# Nanobody changes against a Streptomyces GIY-YIG nuclease family protein

The target is a GIY-YIG nuclease family protein from Streptomyces.

Target sequence: MAPWTEWVPLISADPPPSPGVYLARQAAGGPVVYVGVGAGARQGGGLRGRLRRYTSGKALVSGLGEGVFDRALADREWLSERLSEVESGRPMRAVQWGKASLVWADLHVCWALVAGQEEALALEKRVLAVQGIGW

Starting nanobody binder, numbered sequentially along the chain: QVQLQESGGGLVQAGGSLRLSCAASGSISRIYAAGWYRQAPGKQRELVAHSHKYTPPYYADSVKGRFTISRDNAKNTVYLQMNSLKPEDTAVYYCNAYIRLSNGGSGAYWGQGTQVTVSS

All structures and effects on binding described here are computed, not measured.

## Y32V/Y54F/Y58A

Problem: What happens when Y32V in CDR1 joins Y54F/Y58A in CDR2?

Solution: Predicted binding is weaker, and no reliable pose emerges. In the parent, the starting design, binder Tyr32 rests on target Val103, Tyr58 on Ala28 and Gly29, and Tyr54 on Glu77 and Trp104. Phenylalanine lacks the hydroxyl for Tyr54's hydrogen bond to target Glu81, but any of the changes could be responsible.

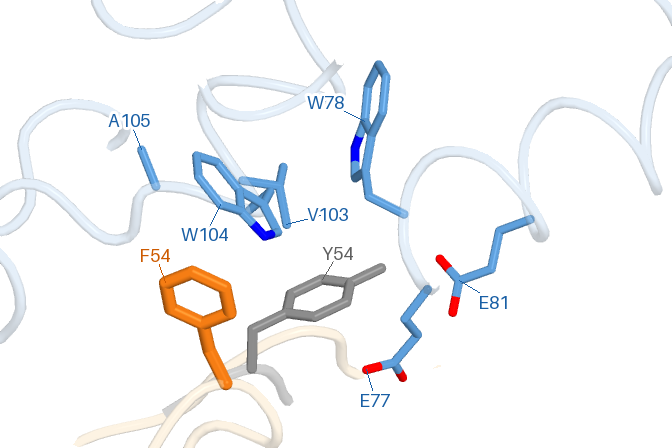
Y54F overlaid on the parent's pose near target Glu81 and Trp104, with the old side chain gray, the new orange and target residues blue. Here and below, any dashes link polar atoms that lie close in one sampled model; the text counts only contacts that most of the models share.

## R30M

Problem: How does R30M, removing a positive charge from CDR1, fare?

Solution: The calculation favors it, making this the new parent. Binder Arg30 only grazes target Glu81 and methionine finds no lasting contact, so the contacts leave the gain unexplained.

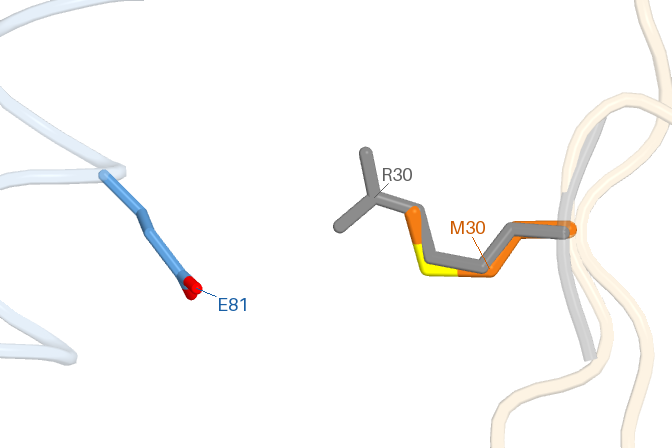
R30M beside target Glu81.

## H50K

Problem: Can lysine replace histidine in CDR2, as H50K?

Solution: Predicted binding is much weaker, with no dependable pose. Binder His50 lies against target Ala28 and His108 and hydrogen-bonds to Asp106. Lysine offers a complementary charge, but its flexible chain may fit poorly where the compact ring sits.

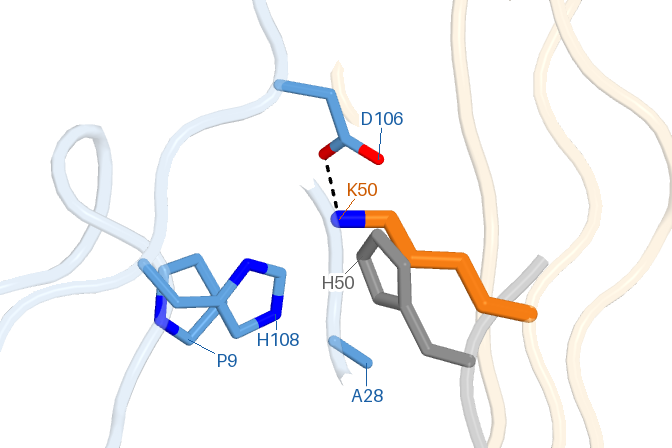
H50K near target Pro9, Ala28, Asp106 and His108.

## H52N

Problem: What does the smaller amide of H52N do in CDR2?

Solution: It is strongly favored by the calculation and carried forward. Binder Asn52 keeps histidine's hydrogen bond to the target's Val103 backbone and gives up packing on Trp104, but adds a hydrogen bond to Asp106, plausibly the source of the gain.

Nearby, binder Leu47 settles on target Val8 and Pro9, and His50 reaches Pro9. Binder Tyr37, His50 and Tyr58 lose Pro9, Ala28 and Gly29, respectively.

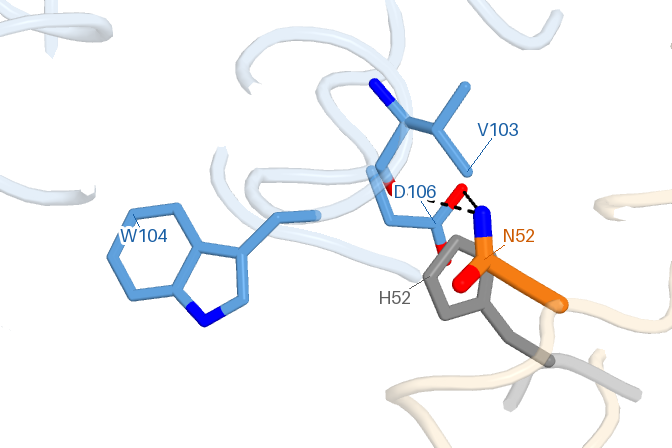
H52N with target Val103, Trp104 and Asp106.

## Y54L

Problem: What follows from putting an aliphatic side chain in CDR2 with Y54L?

Solution: Predicted binding is far weaker, and the pose is uncertain. Binder Tyr54 covers Glu81, Val103 and Trp104 on the target's helices while hydrogen-bonding to Glu81. Leucine has neither the flat ring nor the hydroxyl, suggesting that hydrophobicity alone is insufficient.

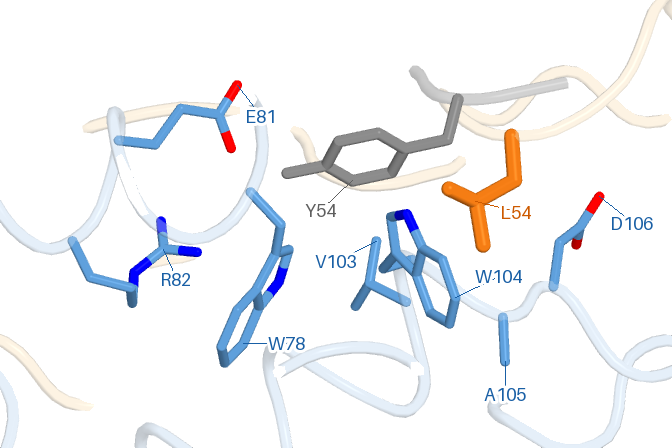
Y54L overlaid on the parent's pose near target Glu81, Val103 and Trp104.

## Y32F/N52G/Y54Q

Problem: How does Y32F in CDR1 combine with N52G/Y54Q in CDR2?

Solution: The calculation strongly disfavors the set, which has no trustworthy pose. Phenylalanine retains the ring that meets target Val103, but glycine removes the side chain bonding to target Asp106, and glutamine removes the ring against Trp104. Their separate costs are unknown.

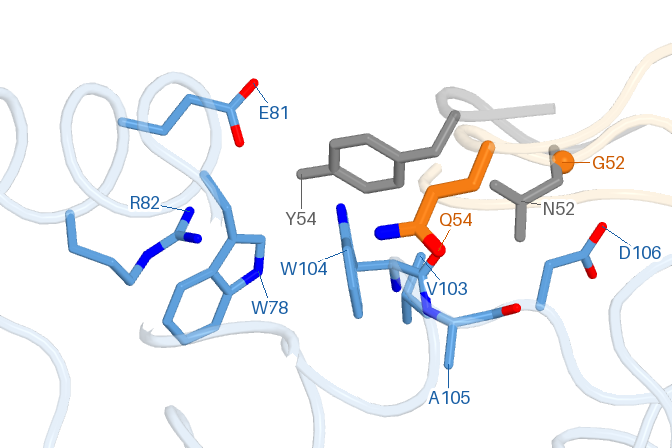
Y54Q and N52G overlaid on the parent's pose near target Glu81, Trp104 and Asp106.

## A108S

Problem: Does adding a hydroxyl to CDR3 with A108S matter?

Solution: Predicted binding is essentially unchanged, and the parent stays. Binder Ala108 brushes target Ile11, and serine merely brushes Ile11 and Ser12 in the same loop.

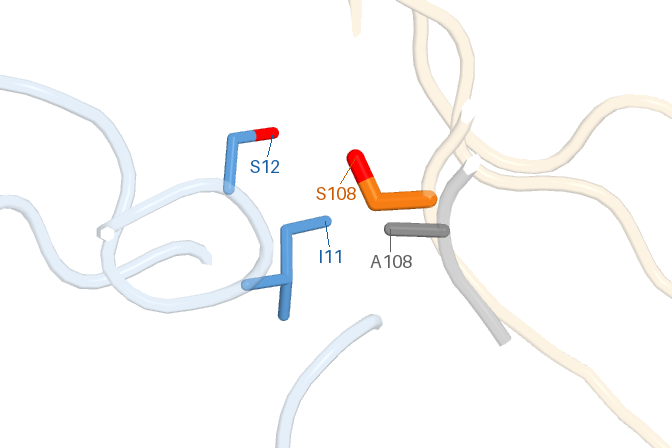
A108S beside target Ile11 and Ser12.

## H50N/Y54W/T55H

Problem: What comes of reworking CDR2 with H50N/Y54W/T55H?

Solution: Predicted binding is much weaker, and the pose moves. Binder Asn50 keeps the hydrogen bond to target Asp106 but leaves Pro9. Binder Trp54 lies on target Trp78, Val103 and Trp104 without bonding to Glu81. Binder His55 trades threonine's hydrogen bond to Asp106 for one to the Trp104 backbone.

Binder Asn52 also loses its bond to Asp106, while Leu47 and Arg100 leave target Val8 and Met92. The disrupted polar network is a plausible cause, though no change is isolated.

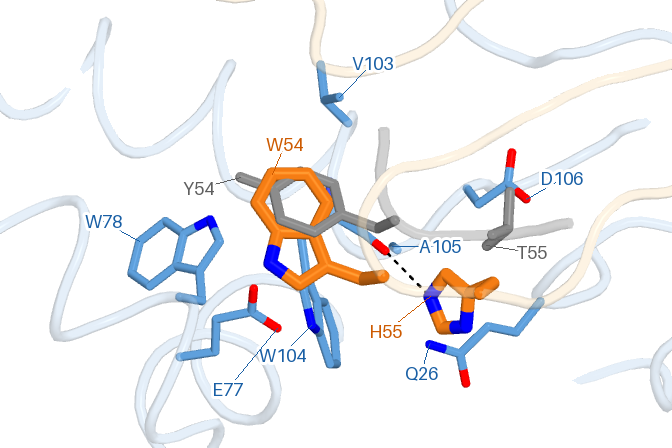
Y54W and T55H near target Trp78, Trp104 and Asp106.

## S102P

Problem: How does CDR3 respond to the backbone restraint of S102P?

Solution: The calculation is about indifferent, so the parent is kept. Neither serine nor proline holds a contact with the target here, which may explain the tolerance.

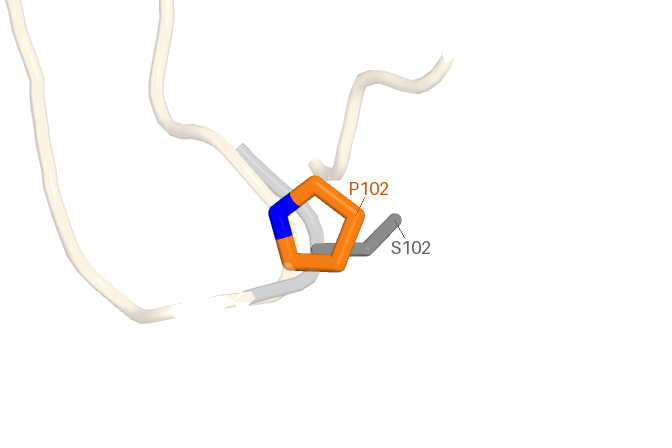
S102P, with no target residue close enough to draw.

## H50N/G104S

Problem: What if H50N in CDR2 is paired with G104S in CDR3?

Solution: The pair is heavily disfavored by the calculation. This time binder Asn50 keeps target Pro9 but loses the hydrogen bond to Asp106. Binder Ser104 only skims target Arg90 and Gln96, forfeiting glycine's backbone hydrogen bond to Gln96.

Binder Ser106 loses its backbone bond to target Lys99, although Arg100 gains packing on Glu85. Glycine may permit a loop shape that serine resists, but either change could be at fault.

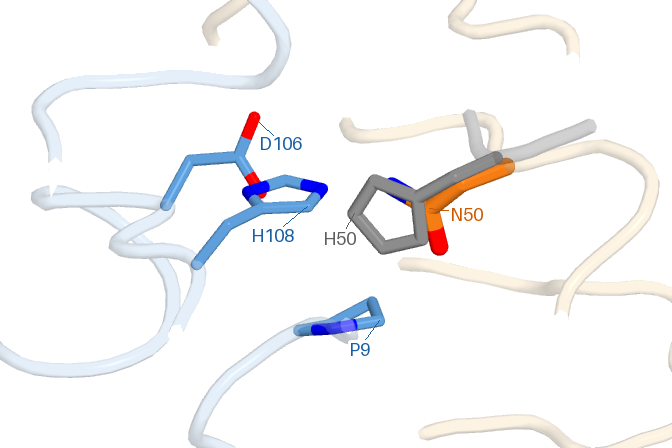
H50N with target Pro9, Asp106 and His108.

## Y32D/T55R

Problem: What do the charges of Y32D in CDR1 and T55R in CDR2 bring?

Solution: Predicted binding is stronger, and the pair enters the parent. Binder Asp32 still touches target Val103, so a ring seems unnecessary there. Binder Arg55 stays against target Asp106 but hydrogen-bonds to the Trp104 backbone instead. That bond may help, yet His55 also made it in a disfavored variant, and neither change is tested alone.

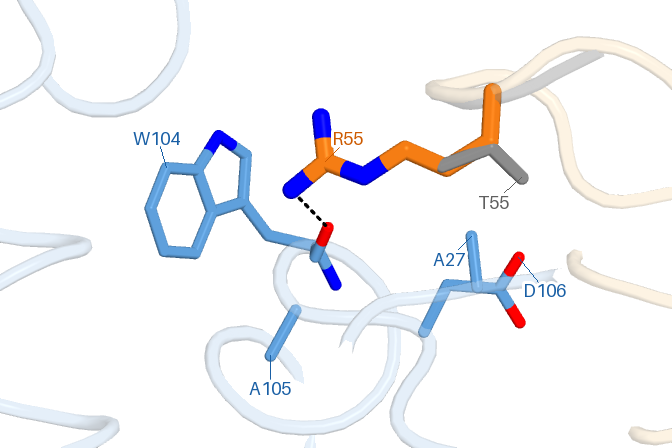
T55R near target Ala27, Trp104 and Asp106.

## A33Y

Problem: What is the effect of enlarging a CDR1 side chain with A33Y?

Solution: Predicted binding becomes far weaker. Binder Tyr33 presses on target Ile11, which alanine scarcely reaches, and binder His50 gains a hydrogen bond to target His108. However, binder Asp32 leaves Val103, His50 leaves Pro9, and Asn52 loses its bond to Asp106. The bulky ring probably displaces its neighbors.

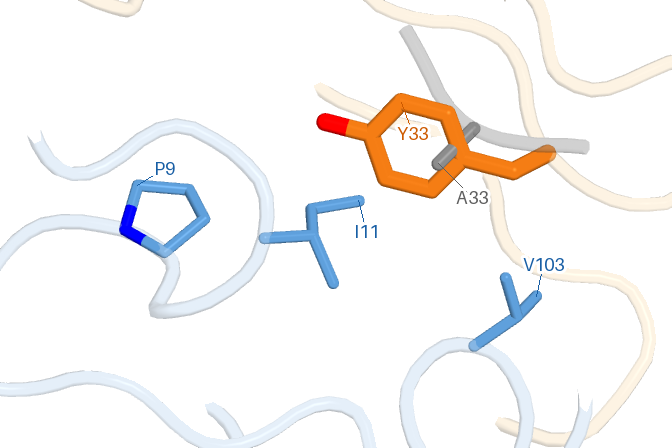
A33Y among target Pro9, Ile11 and Val103.

## D32G/Y54I/G105I

Problem: How does D32G/Y54I/G105I, spanning all the CDRs, compare?

Solution: It is sharply disfavored by the calculation, without a credible pose. Glycine removes the side chain touching target Val103, and Ile105 adds bulk where binder Gly105 grazes target Gln96. Ile54 cannot reproduce tyrosine's hydrogen bond to target Glu81 or its aromatic packing. This echoes Y54L, though the other changes may contribute.

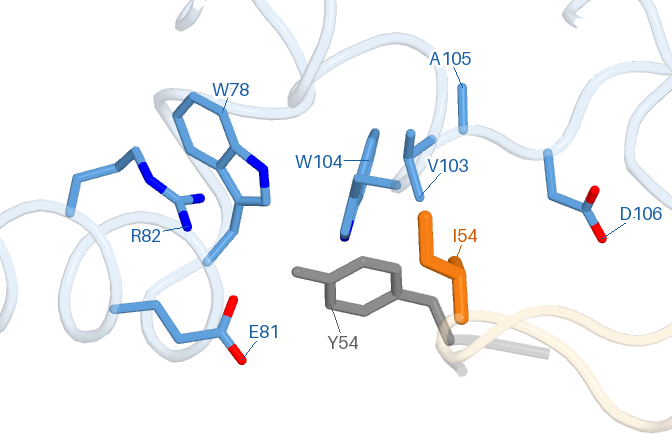
Y54I overlaid on the parent's pose near target Trp78, Glu81 and Trp104.

## A108S on the Asp32/Arg55 parent

Problem: How does A108S behave in this background?

Solution: Predicted binding again stays about level, and alanine is retained. Binder Ser108 now hydrogen-bonds to the target's Ile11 backbone, where alanine only brushes Ile11 and Ser12. Such a bond may merely replace one with water.

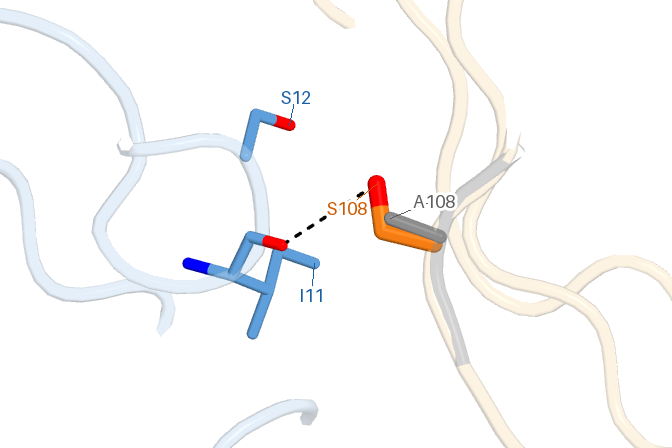
A108S next to target Ile11 and Ser12.

## D32E/R55D/G105D

Problem: What results from D32E/R55D/G105D, an acidic side chain in each CDR?

Solution: The calculation favors the set, which becomes the parent. Binder Glu32 stays on target Val103, and Asp105 forms a salt bridge with target Lys99, where glycine only grazed Gln96.

Binder Asp55 loses arginine's bond to the Trp104 backbone and sits against the like charge of target Asp106. Binder Tyr54 and Tyr58 also leave target Trp78 and His108. The salt bridge may outweigh these costs, but its contribution is not isolated.

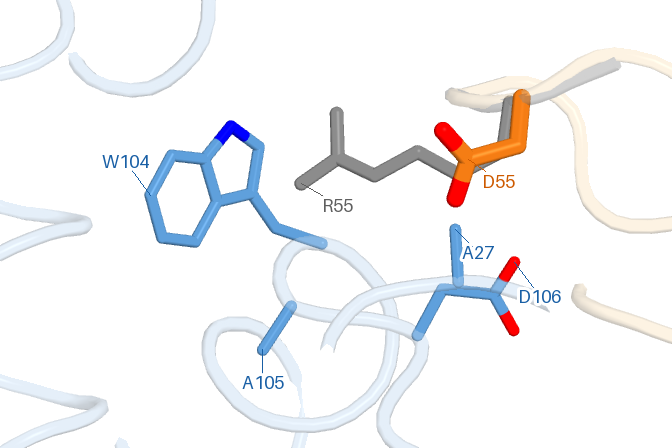
R55D near target Ala27, Trp104 and Asp106.

## The final design

The best design overall carries R30M/Y32E/H52N/T55D/G105D. Its modelled interface is confident, and its predicted binding is much stronger than the starting design's.

Final sequence: QVQLQESGGGLVQAGGSLRLSCAASGSISMIEAAGWYRQAPGKQRELVAHSNKYDPPYYADSVKGRFTISRDNAKNTVYLQMNSLKPEDTAVYYCNAYIRLSNGDSGAYWGQGTQVTVSS

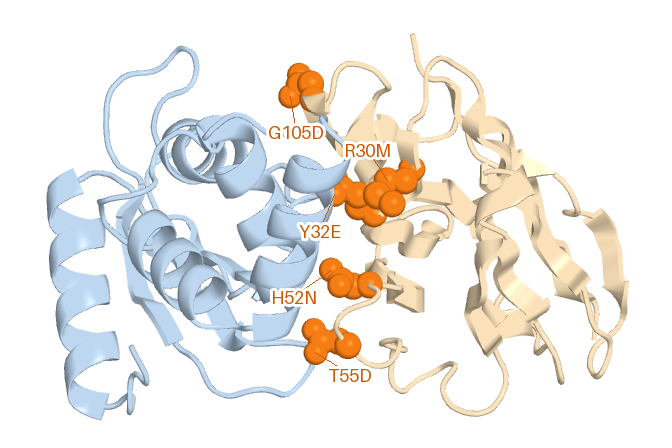
The final complex, with the target pale blue, the binder pale orange and side chains differing from the start as orange spheres.

## What this target wants from a binder

In CDR2, the predictions favor histidine at 50 and asparagine at 52, both hydrogen-bonding to target Asp106, and tyrosine at 54, whose ring covers Val103 and Trp104 while its hydroxyl can reach Glu81. Binder Lys53 pairs with Glu81 too, though it is never varied.

In CDR3, the favored design keeps Gly104, whose backbone bonds to target Gln96, and pairs Asp105 with target Lys99. Untested support comes from binder Asn96 bonding to Ser12, Tyr98 packing on Ile11 and Val103, and Arg100 pairing with Glu85.

Binder positions 32 and 55 accept varied side chains in combination, methionine is preferred to arginine at 30, and the changes tried at 102 and 108 matter little. The predictions argue against a bulky ring at 33, lysine at 50, and replacing Tyr54: every variant lacking that tyrosine is disfavored.